Researcher: The target is HisH, a subunit of imidazole glycerol phosphate synthase from Bacteroidota: MNEISNSSGSQSSDSGQRTSDSQKIVIIKYNAGNIRSVKNALLRLGYDAEITADPDVIRKADKVIFPGVGEASTTMAYLRKSGLDKLITSLKQPVIGICLGMQLMCSFSEEGNVDCLNIFEEKVRKFQMPEPNAENIKIPHMGWNTITNVQSPLFDASLEGEYVYFVHSFYVAMGDHTAATTNYIHPYSSALQKDNFYATQFHPEKSGSVGERILTNFLKL

The starting nanobody is: QVQLVETGGGLVQAGGSLRLSCAASGNDFIINLMGWFRQAPGKQRELVAAILIDGITDYADSVKGRFTISRDNTKGSVYLQMNSLKPEDTAVYYCAADEDGVDFDEYEYWGRGTQVTVSS

Here is the predicted structure of the unmutated complex.
């Protein structure tokens, strides 16, 4: 939409709307999917994020979103070749990784047996079937599941136990930076936080009003 | 605008094999969801197989064990290896894609289709 609502002079609701309009939000462009879906979710919330790989634009942004779906080893190779690996790890403003983005921010992934960005010490492991005859359990984990033990500014207390959407074959192990827990086959980290870095395994852009609240909480940091 | 071009259709005897290919072009972002649908004359279009960028797949029950979907993310291509073909597999096969799909339900872009005819 090109329509800009200008209902008042210089300073009326501008600080509220200008907080959403004047805040520079960047979605990192790299060789992963689902980037457009994240931008569309932000637009529905009133935020116009720029999709870019330009290091100067990313460094100057107020908020950075590192989304993605894809395969960890090939994606890490791309990040290293482009220099995005060093750029992302150097950022000081709030950064949120989504799905693959979360896993790439970890120290190691069994998906392709690759060292990742090492922002979080936690490691990414492949789900294993719990017993030979567990036919009710499928890998990948695909569908709605709860987040519990929430511990982060991303989550207000009412988000404890709420449902969000997952689609993944690898999971982040529990660790010191676990900010939310989900149980599928066993407990694992469905969110992480360390300093200015936040991450979710689930897709808040596909998680309805719960996902929208989590994104909004991030954007208000 | 994303364009999908199917190749590999043709006439084959029952029990034979074909490999369909679909090349995507014009996409601004890597396409997450790609798949194959088919439509026989007078019937509804049905899902045959689909694959996400990370290799997660879905298959129609009628083709499980006989068909294999795969993709080449570098080329932006998806393939359908069809083995043990039956006359019931005769249809126009369509490539479909969605840039940001995370499940197998909705497809934004469609190819023109390629005819597969299985003779008895």
């Amino acid at each position: 939409m090109n329509e800009i609502s200008n209902s008042s002079g210089s300073q009326s609701s501008d600080s509220g709307q200008r907080t959403s309009d004047s805040q520079k939000i960047v979605i990192i462009k790299y060789n992963a999917g689902n980037i457009r879906s994240v931008k569309n979710a932000l637009l529905r919330l009133g935020y116009d994020a720029e999709i870019t790989a330009d290091p100067d634009v990313i460094r100057k942004a107020d908020k950075v979103i590192f989304p993605g779906v894809g395969e960890a080893s090939t994606t890490m190779a791309y990040l290293r070749k482009s220099g995005l690996d060093k750029l992302i790890t150097s950022l000081k403003q709030p950064v949120i990784g989504i799905c693959l983005g979360m896993q790439l921010m970890c120290s190691f992934s069994e998906e392709g047996n690759v060292d990742c960005l090492n922002i979080f010490e936690e490691k990414v492991r492949k789900f294993q079937m719990p017993e030979p005859n567990a036919e009710n359990i499928k890998i990948p984990h695909m569908g709605w599941n709860t987040i519990t033990n929430v511990q982060s500014p991303l989550f207000d207390a009412s988000l404890e136990g709420e449902y969000v959407y997952f689609v993944h074959s690898f999971y982040v192990a529990m660790g010191d930076h676990t900010a939310a827990t989900t149980n599928y086959i066993h407990p694992y980290s469905s969110a992480l936080q360390k300093d200015n870095f936040y991450a979710t395994q689930f897709h808040p852009e596909k998680s309805g009003s719960v996902g929208e609240r989590i994104l909004t909480n991030f954007l208000k940091l | 605008q994303v364009q999908l071009v199917e190749t590999g259709g043709g006439l084959v005897q029952a029990g034979g094999s074909l490999r369909l290919s679909c090349a995507a072009s014009g996409n601004d972002f890597i396409i997450n969801l790609m798949g194959w649908f088919r439509q026989a004359p007078g019937k509804q279009r049905e899902l045959v197989a689909a694959i996400l960028i990370d290799g997660i797949t879905d298959y129609a029950d009628s083709v499980k064990g006989r068909f294999t979907i795969s993709r080449d993310n570098t080329k932006g291509s998806v393939y359908l290896q069809m083995n043990s073909l039956k006359p019931e597999d005769t249809a126009v096969y369509y490539c479909a894609a969605d840039e940001d799909g995370v499940d197998f339900d909705e497809y934004e872009y469609w190819g023109r289709g390629t005819q597969v005819t299985v003779s008895s």

Where is the site?

Modeller: It spans the target's Lys29 to Ser37, Val69 to Tyr78, and patches around Met142, Tyr165 and Lys206. Structures and outcomes here are all computed, not measured. Numbering is sequential along each chain, and replacements are always in the binder, which starts without a reliable pose or known contacts.

Researcher: The first trial puts tryptophan in place of Asn32 (CDR1), serine in place of Asp54 (CDR2), and arginine and tryptophan in place of Val102 and Glu108 (CDR3). Is it a stronger or weaker candidate?

Modeller: Weaker, the prediction suggests. The pose stays uncertain.

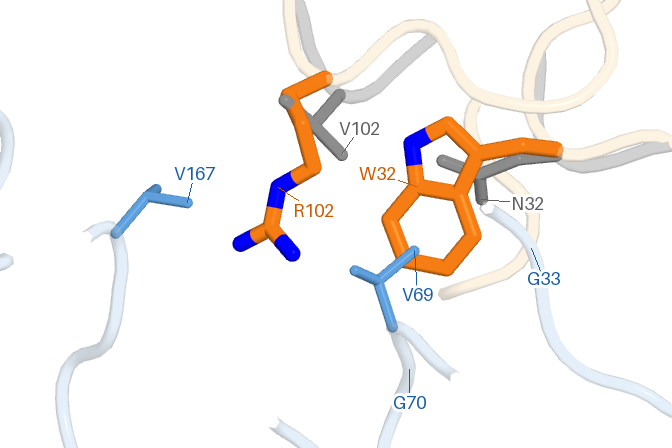
Arg102 and Trp32 near target Gly33, Val69 and Val167, with old side chains overlaid in gray, new ones orange and the target blue. Throughout, dashed lines are the polar contacts of just the one model drawn; the text goes by what most predictions agree on, which may be fewer bonds.

Researcher: How does serine in place of Ile30, with aspartate, isoleucine and leucine in place of Glu99, Val102 and Phe104, compare with the parent sequence, the best so far?

Modeller: Predicted binding is worse, with no dependable pose to explain it.

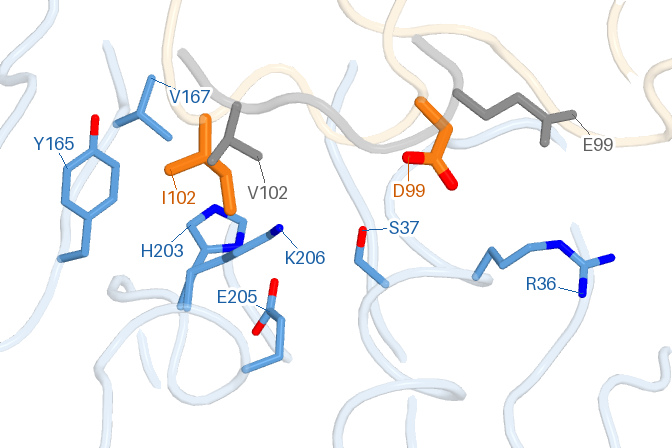
Ile102 and Asp99 with target Arg36, Tyr165 and Lys206.

Researcher: Does serine in place of Phe104, alone, outperform the parent sequence?

Modeller: No, it is predicted to underperform. The aromatic ring may matter, though its partners are unresolved.

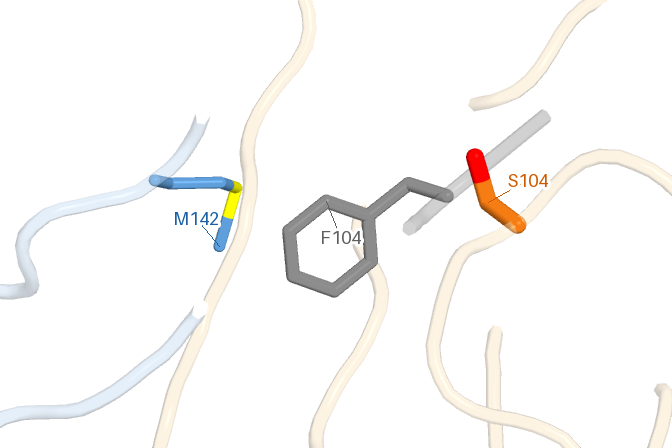
Serine in place of Phe104, with target Met142.

Researcher: Take leucine, tyrosine, asparagine and tryptophan in place of Phe29, Ile53, Ile56 and Asp100. Stronger or weaker?

Modeller: Weaker in the model, which again cannot place the binder.

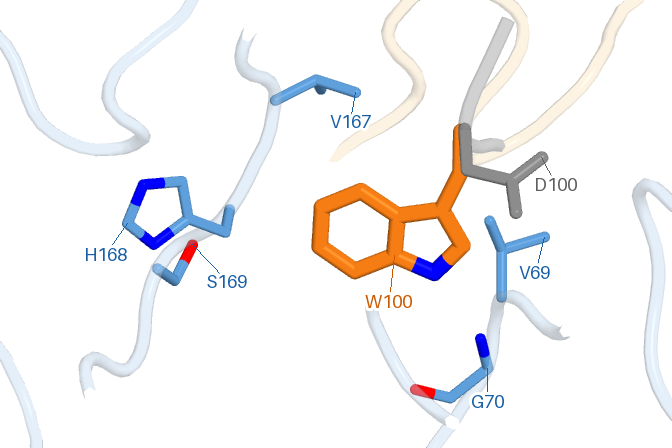
Tryptophan in place of Asp100, with target Val69, Val167 and Ser169.

Researcher: How about leucine, aspartate, alanine and aspartate in place of Ile30, Glu99, Val102 and Glu108?

Modeller: It is expected to bind worse, and no single cause can be picked out.

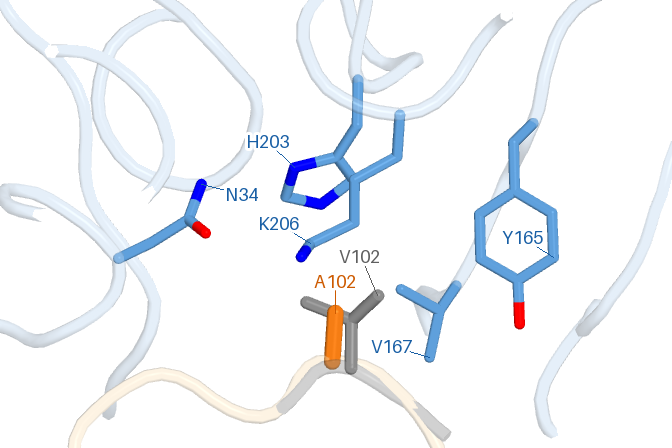
Alanine in place of Val102, with target Tyr165, His203 and Lys206.

Researcher: Does glutamate in place of Leu52, with serine in place of Asp100, outperform the parent sequence?

Modeller: No, computed binding falls, and the pose remains unsettled.

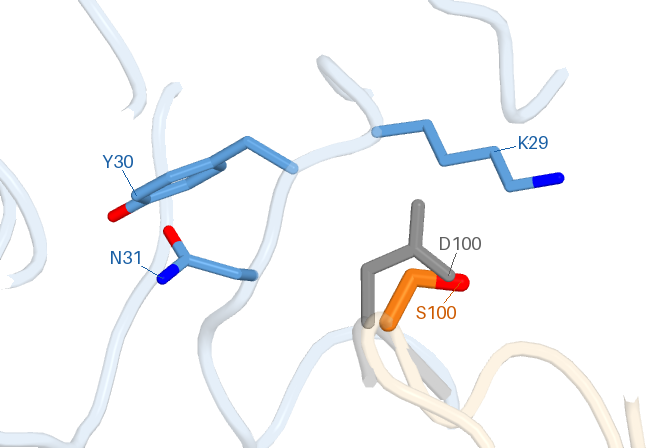
Serine in place of Asp100, with target Lys29, Tyr30 and Asn31.

Researcher: Is tryptophan in place of Phe29, with threonine in place of Asp103, stronger or weaker?

Modeller: Neither; the predictions are about equivalent. A pose emerges, with Thr103 against the target's Tyr165 and Trp29 lacking a stable partner, but the parent sequence stays.

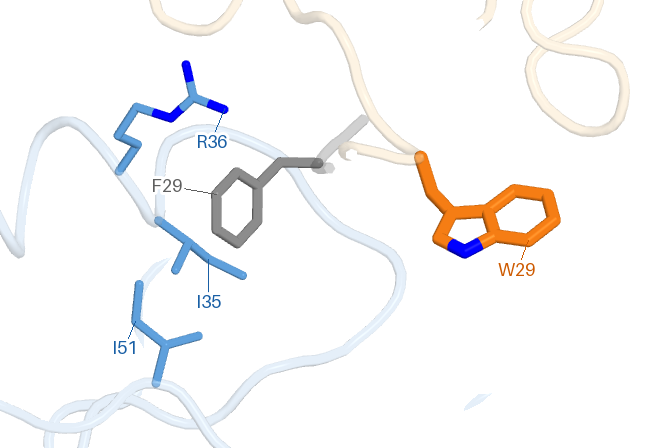
Tryptophan in place of Phe29, with target Ile35, Arg36 and Ile51.

Researcher: How do valine, methionine, leucine and isoleucine in place of Phe29, Leu52, Ile56 and Asp100 compare?

Modeller: Modelled binding is worse, without trustworthy contacts to interpret.

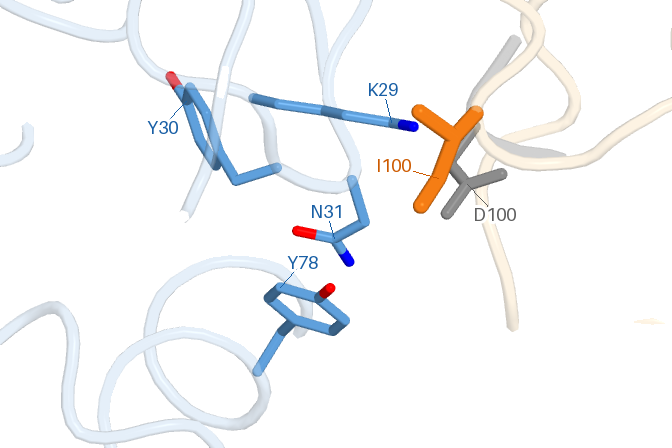
Isoleucine in place of Asp100, with target Tyr30, Asn31 and Tyr78.

Researcher: Does leucine in place of Glu108 outperform the parent sequence?

Modeller: Yes, by prediction, and it is carried forward. The binder now settles into a pose, yet Leu108 makes no lasting target contact. The effect may be indirect, perhaps through the shape of CDR3.

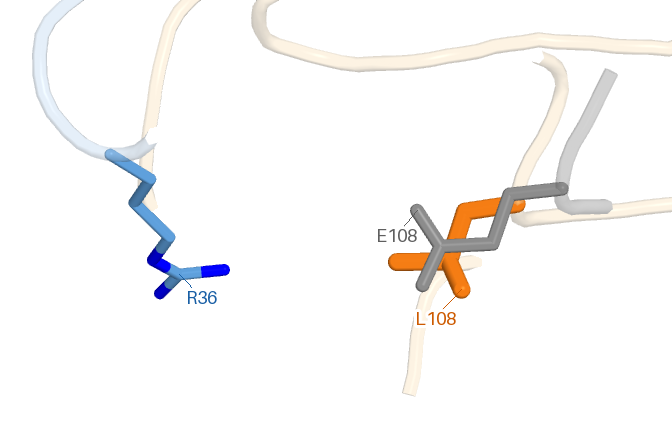
Leucine in place of Glu108, with target Arg36.

Researcher: Next is tryptophan in place of Ile30, which rests on the target's Asn31. Stronger or weaker?

Modeller: Neither, in the model, so it is not kept. Trp30 adds a backbone hydrogen bond with the target's Asn31 and packing on its Ala32, but the binder's Phe29 leaves target Arg36. These may cancel out.

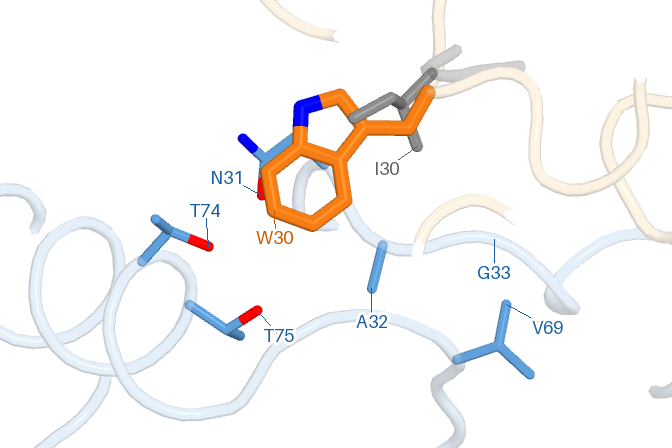
Tryptophan in place of Ile30, with target Asn31, Ala32 and Thr75.

Researcher: Glu99 forms a salt bridge with the target's Arg36, and Phe104 lies against its Met142. How do aspartate and tryptophan in their places compare?

Modeller: Predicted binding is far worse, and the pose becomes unreliable. The shorter acid or the bulkier ring could be responsible.

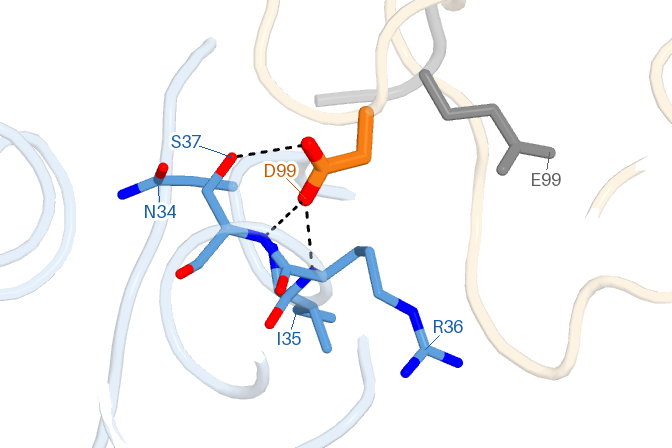
Aspartate in place of Glu99, with target Asn34, Arg36 and Ser37.

Researcher: Does tryptophan in place of Ile30, with leucine in place of Val102, outperform the parent sequence? The old residues touch the target's Asn31 and Lys206, respectively.

Modeller: Yes, it is predicted to, and both are kept. Trp30 stays on Asn31. Leu102 packs against the target's Val167, His203 and Lys206, and its backbone hydrogen-bonds to Tyr165, although the binder's Asp100 loses target Asn34 and Ile35. Since Trp30 alone changes little, leucine's longer reach probably supplies the gain.

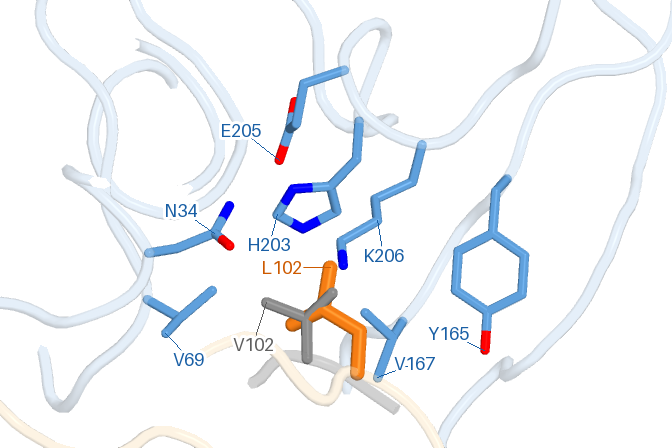
Leucine in place of Val102, with target Tyr165, Val167, His203 and Lys206.

Researcher: Asp100 touches the target's Ser37 and makes a backbone hydrogen bond to its Lys206. Is glutamate in its place stronger or weaker?

Modeller: Far weaker by prediction, with no reliable pose left. The extra carbon may not fit this particular arrangement of the loops.

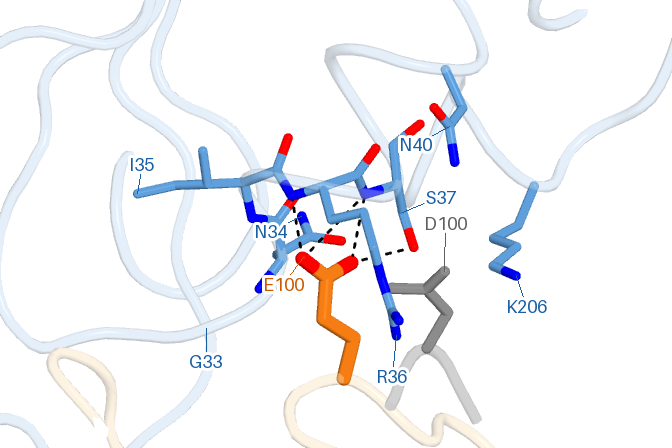
Glutamate in place of Asp100, with target Arg36, Ser37 and Lys206.

Researcher: How does glycine in place of Asp54, which sits against the target's Gly70, compare?

Modeller: It is expected to bind better and joins the parent sequence. Gly54 only grazes the target's Val69 and Gly70. Leu102 gains target Asn34, while the binder's Asp28 loses a salt bridge to Arg36. Removing a charge from beside a nonpolar patch may help.

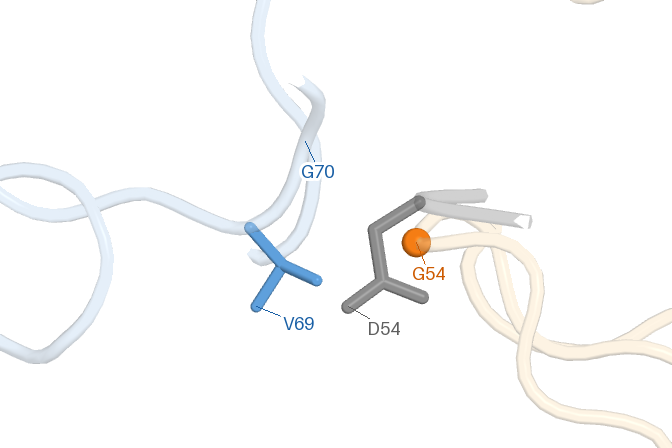
Glycine in place of Asp54, with target Val69 and Gly70.

Researcher: Now aspartate goes in place of Phe29 and Glu99, and isoleucine in place of Trp30 and Leu102. On the target, Phe29 touches Arg36 and Ile51, Glu99 pairs with Arg36, Trp30 covers Asn31 and Ala32, and Leu102 meets Asn34, Tyr165, His203 and Lys206. Does this outperform the parent sequence?

Modeller: No, it falls far short in the prediction. Asp99 keeps the salt bridge, but Asp29 merely brushes target Lys29, Ile30 loses Ala32, and Ile102 loses the Tyr165 hydrogen bond. Lost aromatic packing plausibly contributes, though no replacement is isolated.

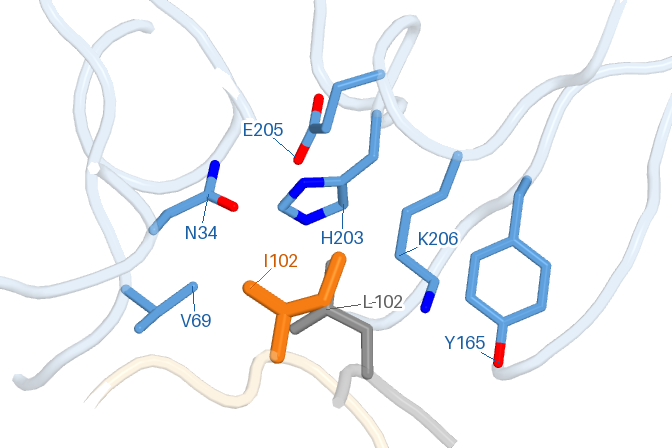
Isoleucine in place of Leu102, with target Tyr165, His203 and Lys206.

Researcher: Consider tyrosine in place of Phe29 and Ile56, glutamate in place of Asp100, and arginine in place of Asp105. On the target, Phe29 touches Arg36 and Ile51, Ile56 touches Pro140, and Asp100 meets Ser37, Asn40 and Lys206; Asp105 has no regular partner. Stronger or weaker?

Modeller: Stronger, the model suggests, and all four are kept. The pose shifts. Tyr29 lies on the target's Asn31 and Ile35, and Tyr56 on its Lys126, Ser169 and Phe170. Glu100 forms a salt bridge with target Arg36 and hydrogen bonds to Ser37 and both residues' backbones. Arg105 remains free. Trp30 gains target Thr75, Tyr78 and a backbone bond with Asn31, while the binder's Asn32 leaves target Asn34. Glutamate alone is unfavorable, so its fit here probably depends on the accompanying replacements.

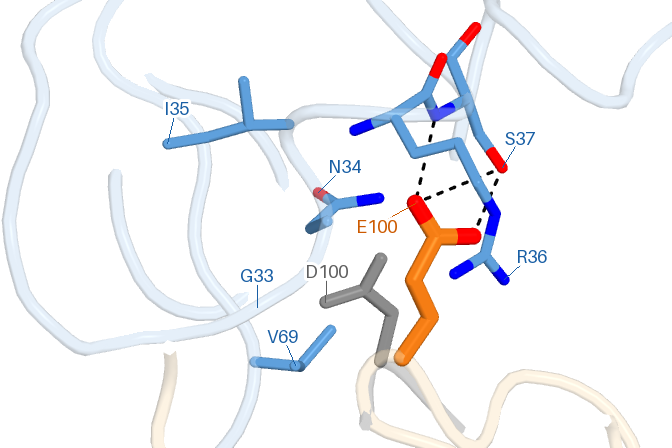
Glutamate in place of Asp100, with target Asn34, Arg36 and Ser37.

Researcher: Glu100 holds that network, and Phe104 covers the target's Pro140 and Met142. How do aspartate and isoleucine in their places compare?

Modeller: Computed binding is far worse. Asp100 retains target Asn34 and Ser37 but loses Arg36, and Ile104 keeps only Met142. Tyr29 also loses its packing, and Trp30 its backbone bond. Both new side chains may be too small for this pose.

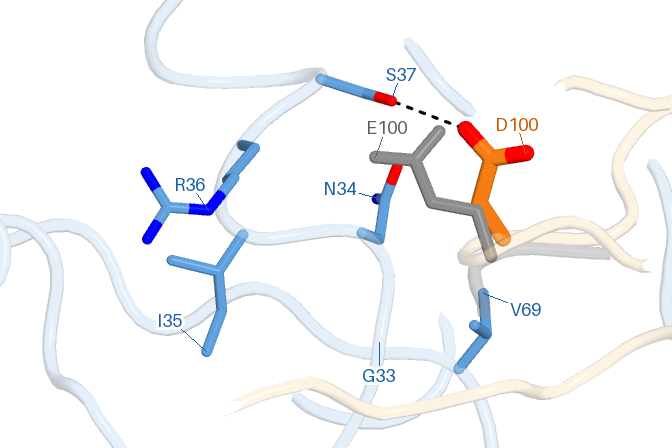
Aspartate in place of Glu100, with target Asn34, Arg36 and Ser37.

Researcher: Which design is best overall?

Modeller: The one with Tyr29, Trp30, Gly54, Tyr56, Glu100, Leu102, Arg105 and Leu108. It is predicted to bind far better than the start, with moderate confidence in the interface: QVQLVETGGGLVQAGGSLRLSCAASGNDYWINLMGWFRQAPGKQRELVAAILIGGYTDYADSVKGRFTISRDNTKGSVYLQMNSLKPEDTAVYYCAADEEGLDFREYLYWGRGTQVTVSS

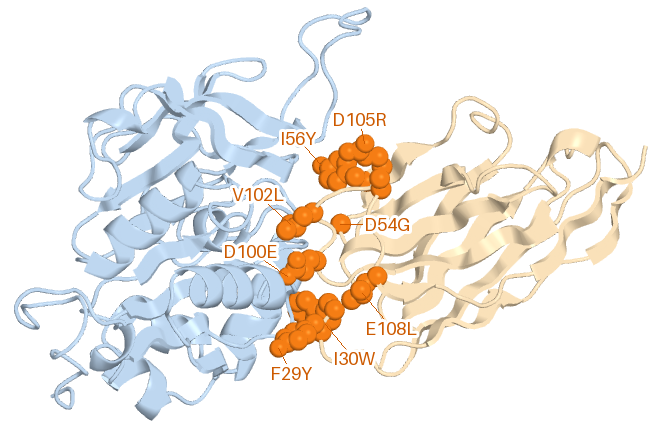
The final complex, target pale blue and binder pale orange, with changed side chains as orange spheres.

Researcher: What does this target want from a binder?

Modeller: The predictions favor acids facing the target's Arg36, here Asp98 and Glu100, the latter only alongside its companion replacements. They favor leucine at 102 against target Val167, His203 and Lys206, and phenylalanine at 104 over Pro140 and Met142. Aromatics at 29, 30 and 56 spread across the target's Ile35, Tyr78 and Phe170, respectively, though none shows a benefit alone. Glycine at 54 and leucine at 108 help despite little or no contact.

The predictions discourage replacing Phe104, shortening Glu99 or putting an acid at 29, although most of that evidence comes from combined replacements.